# Substitutions in a minibinder against an Omnitrophota cytotoxin

The target was a cytotoxin, or possibly one domain of it, from unclassified Candidatus Omnitrophota.

Target sequence: MRVFYFNSFLRVFKKFSCQQQAQINSAVAGFISCLENKTPASSGIGLKKLTSQLWEIRIGIDLRVVFSIDQDALNLVFIGNHDEIRKYLKHNNR

Starting minibinder: GPKKRKYNFNIEVIVDGKRIRGPVTLEVEKNKVTAKVDDKKYIIRRYDGNVYVDSSPDDEDDEPVYSASSLSAAELTLLMRIVLIAVDILDELQ

Structure prediction before any mutation:
Amino acid sequence: MRVFYFNSFLRVFKKFSCQQQAQINSAVAGFISCLENKTPASSGIGLKKLTSQLWEIRIGIDLRVVFSIDQDALNLVFIGNHDEIRKYLKHNNR
Amino acid sequence: GPKKRKYNFNIEVIVDGKRIRGPVTLEVEKNKVTAKVDDKKYIIRRYDGNVYVDSSPDDEDDEPVYSASSLSAAELTLLMRIVLIAVDILDELQ
Repeated sequence: MRVFYFNSFLRVFKKFSCQQQAQINSAVAGFISCLENKTPASSGIGLKKLTSQLWEIRIGIDLRVVFSIDQDALNLVFIGNHDEIRKYLKHNNR
Repeated sequence: GPKKRKYNFNIEVIVDGKRIRGPVTLEVEKNKVTAKVDDKKYIIRRYDGNVYVDSSPDDEDDEPVYSASSLSAAELTLLMRIVLIAVDILDELQ
């Protein structure tokens, strides 16, 4: 098991309260659990594909986590609302 | 050889309303932190401001498991807290 924390994720994550941090972690882990059980994750989870490599998952009201998963790693890329993610993606386009 | 610093402390996280507390040992090297929590070991490395974690560098055979699927909400929450502490320590030692 490997986890890769982007600086862009860590800098935002540490500013949240402990309760919000727990909500973020629970949402991410819930998605991973859906993949592990090979259950279709599309319904009810708030999962959306952003690019060929990046996904977002909705957390609570308006917060979303941008992440990717390859064979053996979870990559935690960014946290923000819809507008912040759009700005992030424009700045970090390929 | 290079100097190692050791830190021992108790960590407390809240996962799904449950309070989880336990002892943590960190061995800190220049760009590497080895964290021991219960019977688990995590290798935390920082590269270009990003942080990656490897939690079972089992050198023995037969684990072609390429997945983040074994990561629970409790483990992710605990790991994230340890990573934030490790990064703060690495920053202070510069």

All structures and outcomes here were computed from models of the interface, and none was measured.

## Ser55Gly/Ser67Phe/Val83Tyr

In the starting design, the first baseline, the binder's strand residue Ser55 made a backbone hydrogen bond with target Met1. Loop residue Ser67 grazed target Gln71, and helical Val83 rested against target Tyr5.

On this prediction, the substitutions would make binding much weaker, and they were discarded. The mutant had no reliable placement on the target. Tyrosine may have been too bulky at 83, or glycine may have loosened the strand.

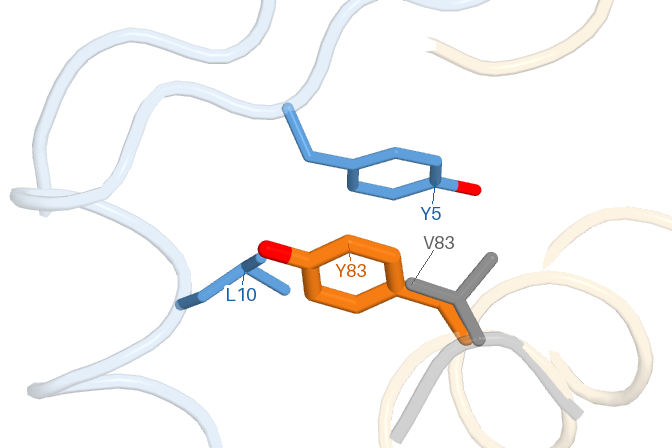
Val83Tyr is overlaid on the earlier pose near target Tyr5 and Leu10, with the old side chain gray, the new one orange and target residues blue. Dashes in these pictures mark polar contacts in a single prediction; only those that persist from model to model count as bonds in the text.

## Asp16Asn/Asn50Arg/Met80Ala

Binder Asp16, in a loop, had no lasting target contact. Asn50, on the strand, touched target Phe4 and Phe6 and hydrogen-bonded to the Asn7 backbone. Helical Met80 reached target Tyr5, Phe9, Phe13 and Asn25.

When these substitutions were introduced, the predicted complex was weaker, so the baseline stood. Arg50 retained only Phe6, and Ala80 only Phe13. Despite small gains elsewhere, shortening methionine probably left an aromatic pocket underfilled.

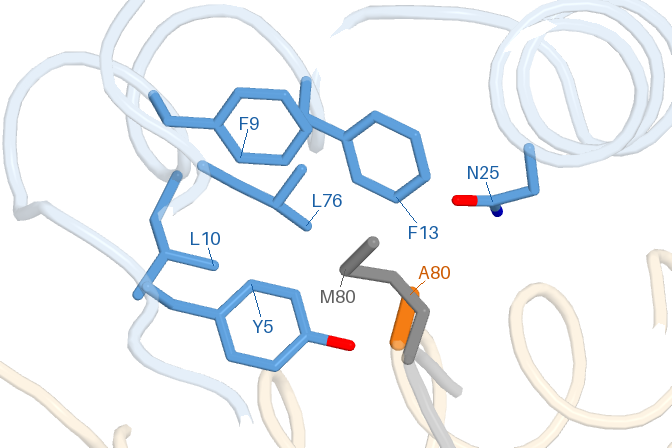
Met80Ala is shown with target Tyr5, Phe9, Phe13 and Asn25.

## Asn50Asp/Leu76Tyr/Met80Phe

Binder Asn50 and Met80 changed again, together with helical Leu76, which lay against target Asn25 and Val28.

Owing to these substitutions, the modelled complex weakened greatly, and they were dropped. No dependable pose emerged. Two rigid rings a helical turn apart may have crowded the target, although the new charge at 50 could also have contributed.

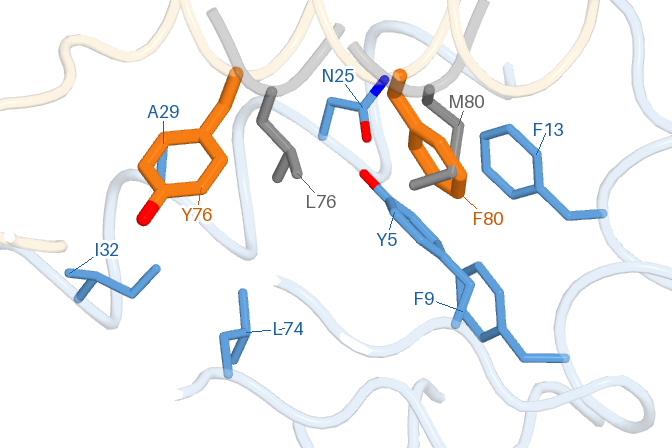
Met80Phe and Leu76Tyr appear near target Tyr5, Phe13, Asn25 and Ile32.

## Tyr66His/Ala73Glu/Leu76Pro

The binder's loop residue Tyr66 touched target Asp72. On the helix, Ala73 brushed target Ser26 and Ala29, and Leu76 met Asn25 and Val28.

The prediction was for much weaker binding, leaving the baseline unchanged. The mutant's position was uncertain. Proline lacks the amide hydrogen needed for helical hydrogen bonding, making a distorted helix one plausible cause.

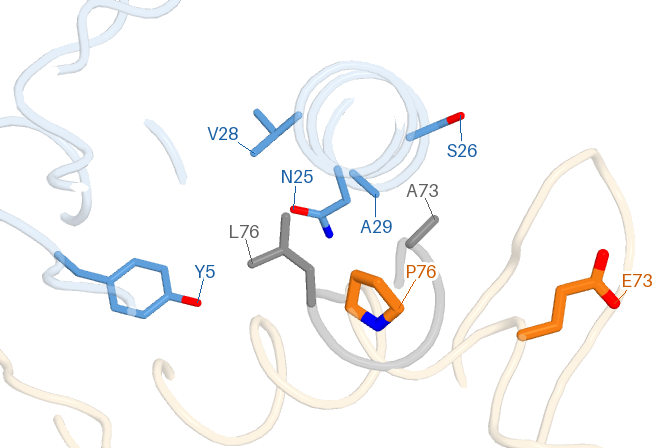
Leu76Pro and Ala73Glu are drawn with target Asn25, Ser26, Val28 and Ala29.

## Asp16Asn/Ser69Glu/Leu76Lys

Binder Asp16 made no steady contact, loop residue Ser69 adjoined target Glu36, and Leu76 covered target Asn25 and Val28.

With these substitutions, the computed complex was far weaker, and none was kept. Again the pose was unreliable. Glu69 might have repelled target Glu36, while Lys76 might have forced a charge into a partly nonpolar site.

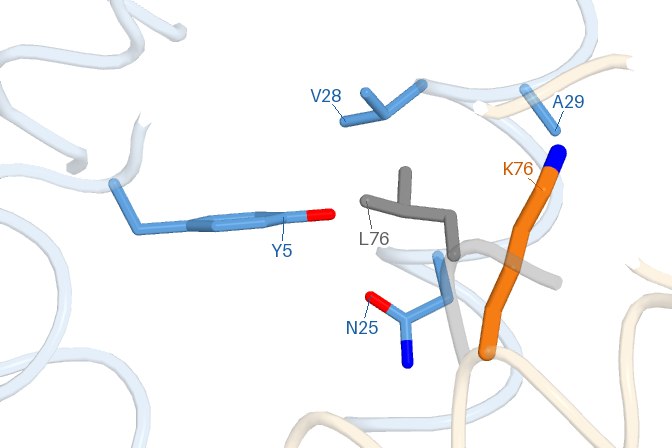
Leu76Lys is shown beside target Tyr5, Asn25, Val28 and Ala29.

## Gly49Asp/Asn50Arg/Tyr52Leu

Binder Gly49, in the loop before the pairing strand, grazed target Asn7. Asn50 contacted target Phe4, Phe6 and the Asn7 backbone, and strand residue Tyr52 leaned on Phe4.

Owing to these substitutions, the predicted complex strengthened, and this mutant became the baseline. The pose shifted. Asp49 formed a backbone hydrogen bond with target Asn7, Arg50 lay across both phenylalanines, and Leu52 reached Arg2 as well as Phe4. Binder Arg46 and Asp48 also bonded to Asn7, and Tyr47 met Phe4.

Better seating of the loop and strand probably outweighed a few contacts lost elsewhere. Asn50Arg had also appeared in a poorer mutant, and no single substitution could be credited.

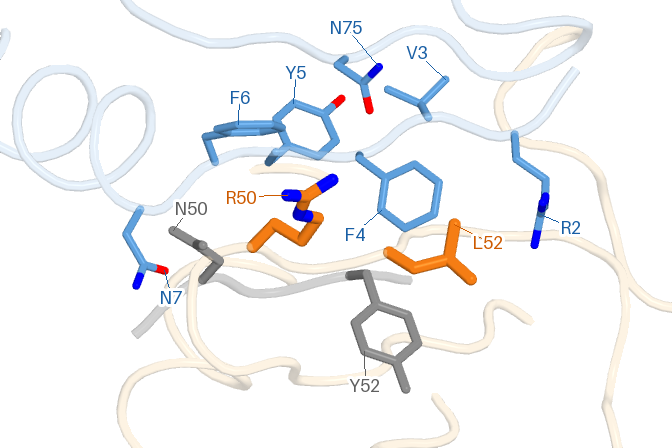
Asn50Arg and Tyr52Leu are shown with target Arg2, Phe4, Phe6 and Asn7.

## Arg46Ala/Val51Ile/Leu52Gln

Binder Arg46, on a neighboring strand, hydrogen-bonded to target Asn7. Val51 paired with the target's Tyr5 backbone and touched Leu10, while Leu52 met Arg2 and Phe4.

On this prediction, the substitutions would weaken binding greatly, so they were discarded. Ala46 lost its contact and binder Tyr47 left Phe4, but Ile51 and Gln52 kept their partners. Polar glutamine may have suited Phe4 poorly, though the contacts did not fully explain so large a loss.

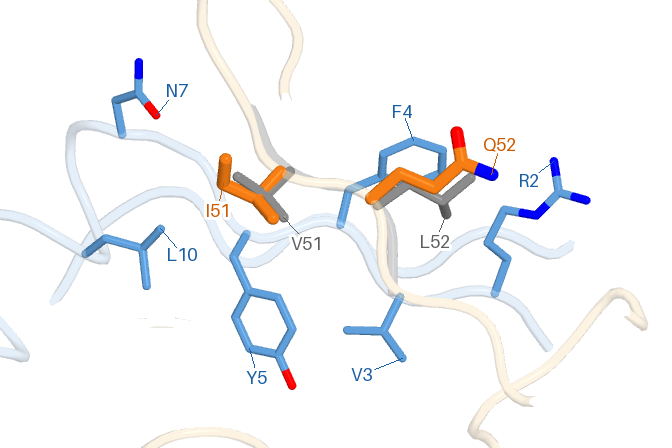
Val51Ile and Leu52Gln appear with target Arg2, Phe4, Tyr5 and Leu10.

## Asp49Gly/Arg50Asn/Leu52Phe

Binder Asp49 bonded to the target's Asn7 backbone, Arg50 covered Phe4 and Phe6, and Leu52 touched Arg2 and Phe4.

When these substitutions were introduced, the modelled complex was weaker, and the baseline remained. The pose shifted, restoring some starting contacts, but binder residues 46, 48 and 49 lost their bonds to Asn7. Asn50 bonded there instead, and both it and Phe52 rested on Phe4. This near reversal supported the value of the earlier three substitutions as a group.

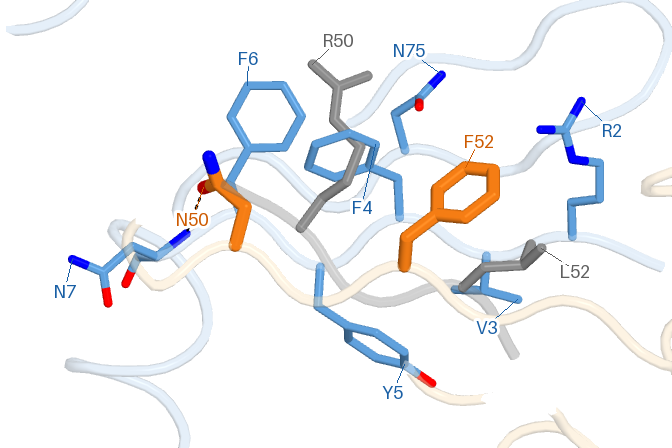
Arg50Asn and Leu52Phe are drawn with target Arg2, Phe4, Phe6 and Asn7.

## Asp48Thr/Arg50Pro/Leu52Phe

The binder's loop residue Asp48 made a backbone hydrogen bond to target Asn7, while Arg50 and Leu52 shared target Phe4.

Owing to these substitutions, the computed complex weakened sharply, and they were dropped. The binder adopted a different pose in which none of the three new residues held a steady contact. Proline probably disturbed the strand geometry needed for pairing.

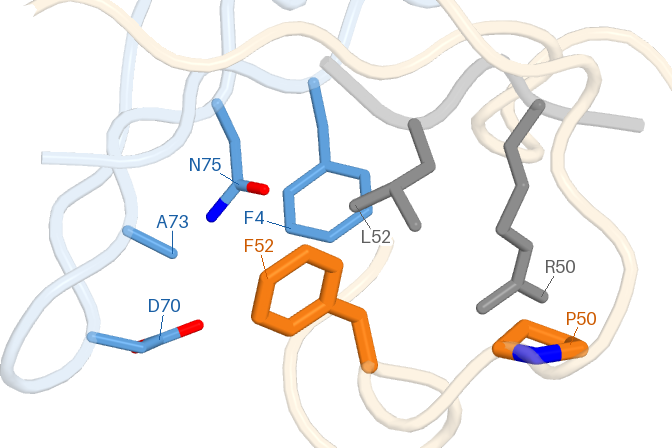
Leu52Phe and Arg50Pro are shown near target Phe4, Asp70 and Asn75, with the old binder overlaid on the new pose.

## Leu52Val/Asp54Ser/Thr77Ser

Binder Leu52 contacted target Arg2 and Phe4. Strand residue Asp54 only skimmed Arg2, and helical Thr77 skimmed target Asn25.

These substitutions were predicted to make binding much weaker and were not retained. Val52 touched only Phe4, Ser54 had no steady partner, and Ser77 stayed marginal. Binder Tyr47 and Arg50 both left Phe4, suggesting that the shorter valine supported this cluster less well.

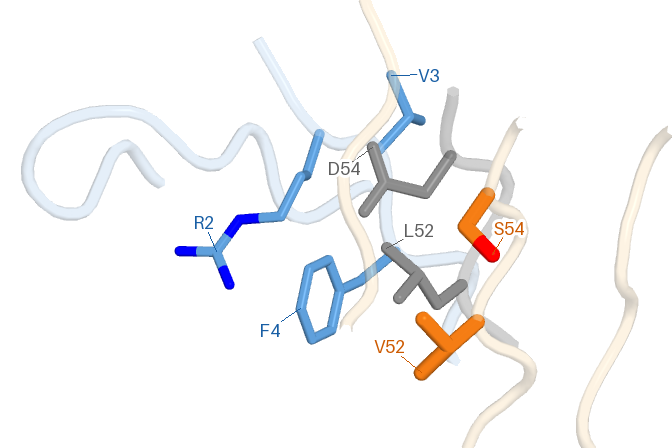
Leu52Val and Asp54Ser appear beside target Arg2, Val3 and Phe4.

## Arg46Phe/Ala73Arg/Leu84Tyr

Binder Arg46 bonded to target Asn7. On the helix, Ala73 touched target Ser26, and Leu84 lay against Phe13 and Lys14.

With these substitutions, the predicted complex was far weaker, so the baseline stood. No trustworthy pose was found. Two enlarged helical side chains may have obstructed the fit, but their effects could not be separated from that of Phe46.

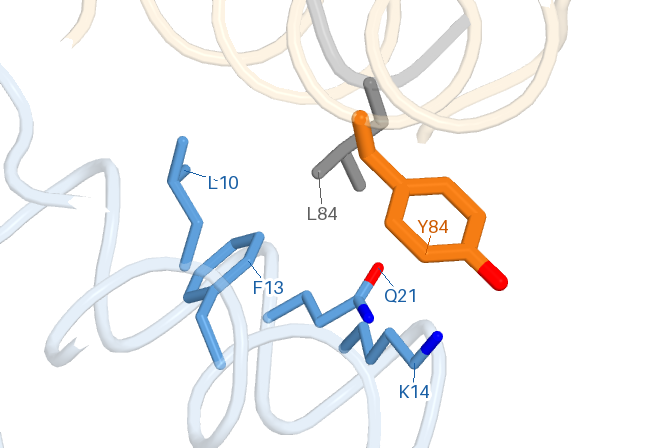
Leu84Tyr is shown with target Leu10, Phe13, Lys14 and Gln21.

## Asp49Ile/Leu76Gln/Asp88Glu

Binder Asp49 paired with the target's Asn7 backbone, Leu76 touched Asn25, Val28 and Ala29, and helical Asp88 brushed Lys14.

After these substitutions, the modelled complex stayed about as strong as before, and the baseline was kept. Ile49 preserved the backbone bond and added target Phe6, suggesting that aspartate itself was dispensable. Gln76 lost Val28 but hydrogen-bonded to target Tyr5, perhaps a fair exchange. Glu88 made no lasting contact.

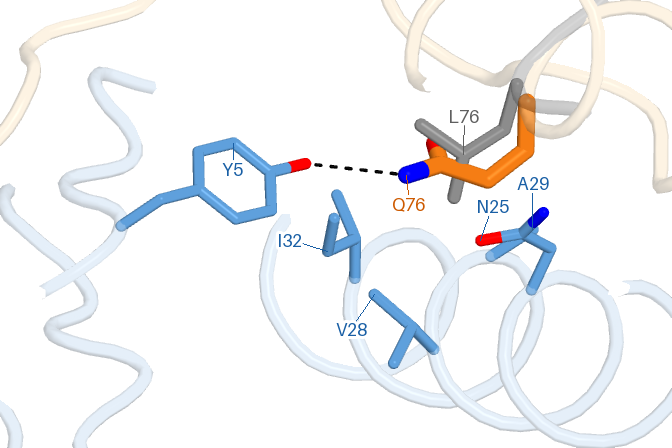
Leu76Gln is drawn with target Tyr5, Asn25, Val28 and Ala29.

## Leu52Val/Val53Ala/Leu84Tyr

Binder Leu52 met target Arg2 and Phe4, Val53 paired with the Val3 backbone and touched Tyr5, and Leu84 contacted Phe13 and Lys14.

On this prediction, the substitutions would make binding much weaker, and they were discarded. In a shifted pose, Val52 kept both partners, but Ala53 lost Tyr5 and Tyr84 lost Phe13. New polar bonds to target Met1 and Arg2 apparently could not replace that nonpolar packing.

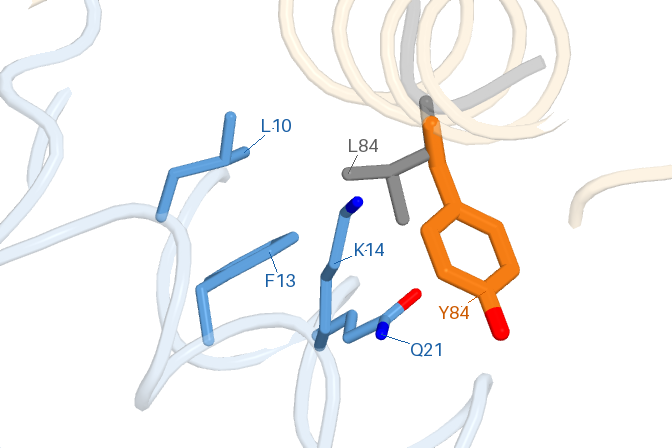
Leu84Tyr appears near target Leu10, Phe13, Lys14 and Gln21.

## Arg50Asn/Leu52His/Leu76Phe

Binder Arg50 and Leu52 together covered target Arg2, Phe4 and Phe6, while Leu76 touched Asn25, Val28 and Ala29.

When these substitutions were introduced, the computed complex was much weaker, leaving the baseline in place. Asn50 kept only Phe6, His52 kept only Phe4, and Phe76 traded Ala29 for Ile32. Binder Tyr47 also left Phe4. Thinner coverage of the target strand probably outweighed gains elsewhere, including a salt bridge to Arg2.

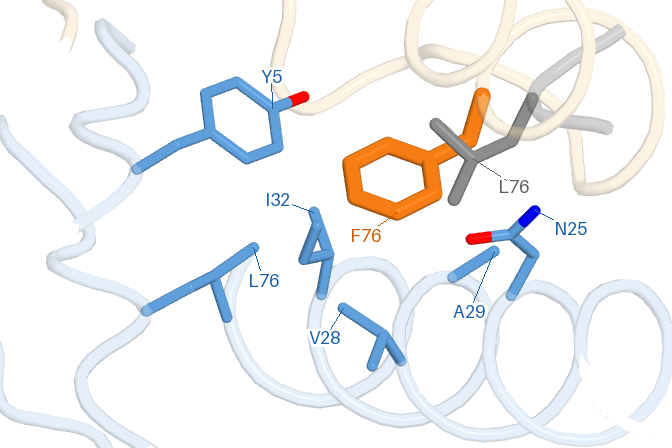
Leu76Phe is shown with target Asn25, Val28, Ala29 and Ile32.

## Ala68Ile/Ala73Leu/Thr77Ser

The binder's loop residue Ala68 grazed target Ile32, Ala73 touched Ser26, and Thr77 had slight contact with Asn25.

Owing to these substitutions, the predicted complex strengthened, and this mutant became the baseline. Ile68 nestled against target Val3 and Ile32, while Leu73 and Ser77 kept their predecessors' partners. Binder Ser69 gained target Ile32 and Ser33, and Val83 gained Leu10, although Arg46 lost its bond. Isoleucine filling a nonpolar gap was the likeliest explanation, but it was not tested alone.

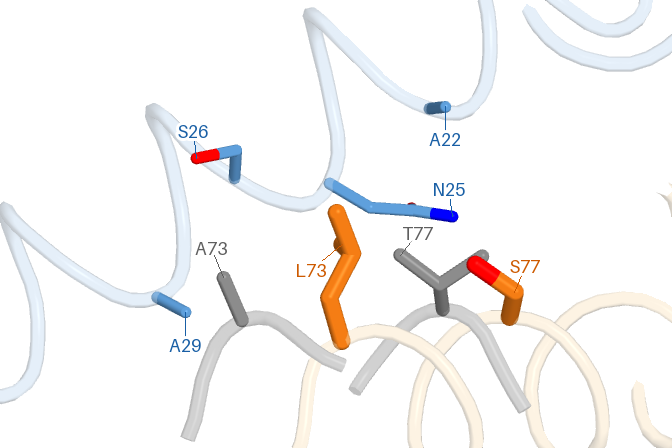
Ala73Leu and Thr77Ser are drawn with target Ala22, Asn25, Ser26 and Ala29.

## Arg50Tyr/Ile68Ala/Arg81Leu

Binder Arg50 covered target Phe4 and Phe6 and now also hydrogen-bonded to Asn75. Ile68 met target Val3 and Ile32, and helical Arg81 brushed Cys18 and Gln21.

The prediction was for weaker binding, so the substitutions were dropped. The pose shifted, and Tyr50 kept both phenylalanines but lost Asn75. Neither Ala68 nor Leu81 held a steady contact, and binder Ser67 and Ser69 lost Glu36 and Ile32, respectively. This was consistent with Ile68 anchoring its loop.

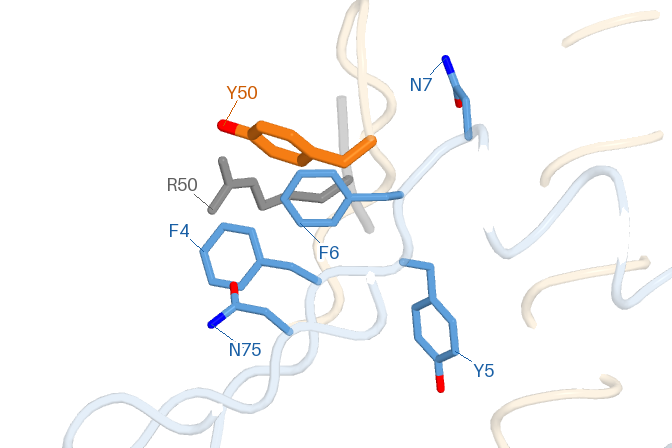
Arg50Tyr appears with target Phe4, Phe6 and Asn75.

## Tyr47Glu/Arg50Tyr/Asp88Met

The binder's loop residue Tyr47 rested on target Phe4, Arg50 engaged Phe4, Phe6 and Asn75, and Asp88 grazed Lys14.

With these substitutions, the modelled complex was far weaker, and none was kept. The pose was unreliable. Since the previous Tyr50 mutant had still docked, placing glutamate beside the nonpolar Phe4 was a plausible additional cost.

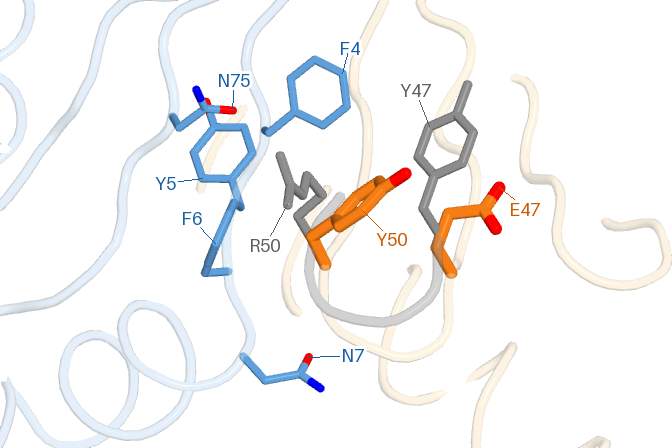
Arg50Tyr and Tyr47Glu are shown near target Phe4, Phe6 and Asn7.

## What the predictions favor

The best design carried Gly49Asp/Asn50Arg/Tyr52Leu and Ala68Ile/Ala73Leu/Thr77Ser. Its interface was modelled confidently, and its predicted binding was far stronger than that of the start.

Final minibinder: GPKKRKYNFNIEVIVDGKRIRGPVTLEVEKNKVTAKVDDKKYIIRRYDDRVLVDSSPDDEDDEPVYSISSLSLAELSLLMRIVLIAVDILDELQ

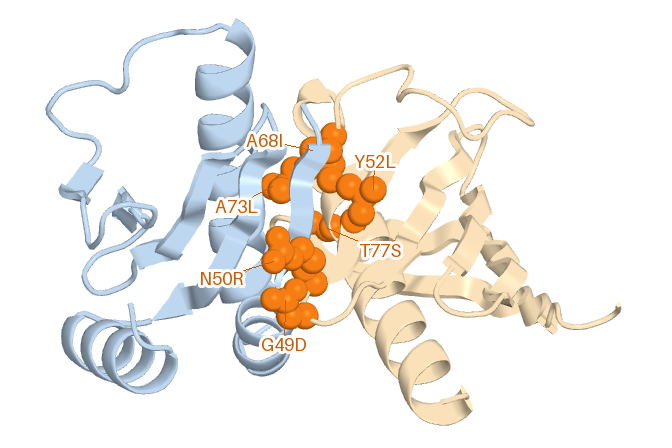
The whole final complex shows the target in pale blue, the binder in pale orange and the substituted side chains as orange spheres.

The predictions favored backbone pairing of binder positions 49, 51 and 53 with target Asn7, Tyr5 and Val3, with the valines at 51 and 53 covering Leu10 and Tyr5. Around target Phe4 they favored an aromatic ring at 47, leucine at 52 and a long arginine at 50 that also reached Phe6 and Asn75.

In the binder's loop, they favored branched, nonpolar Ile68 against target Val3 and Ile32, flanked by serines bonding to Glu36. On its helix, flexible Met80 and aliphatic Val83 and Leu84 suited the patch around target Tyr5, Leu10 and Phe13. Position 76 appeared to accept leucine or glutamine.

Because substitutions came in groups, the warnings remained inferences. The predictions argued against proline in the pairing strand or helix, aromatic rings at 76, 80, 83 or 84, shorter side chains at 52, 53, 68 or 80, and acidic residues beside target Phe4 or Glu36.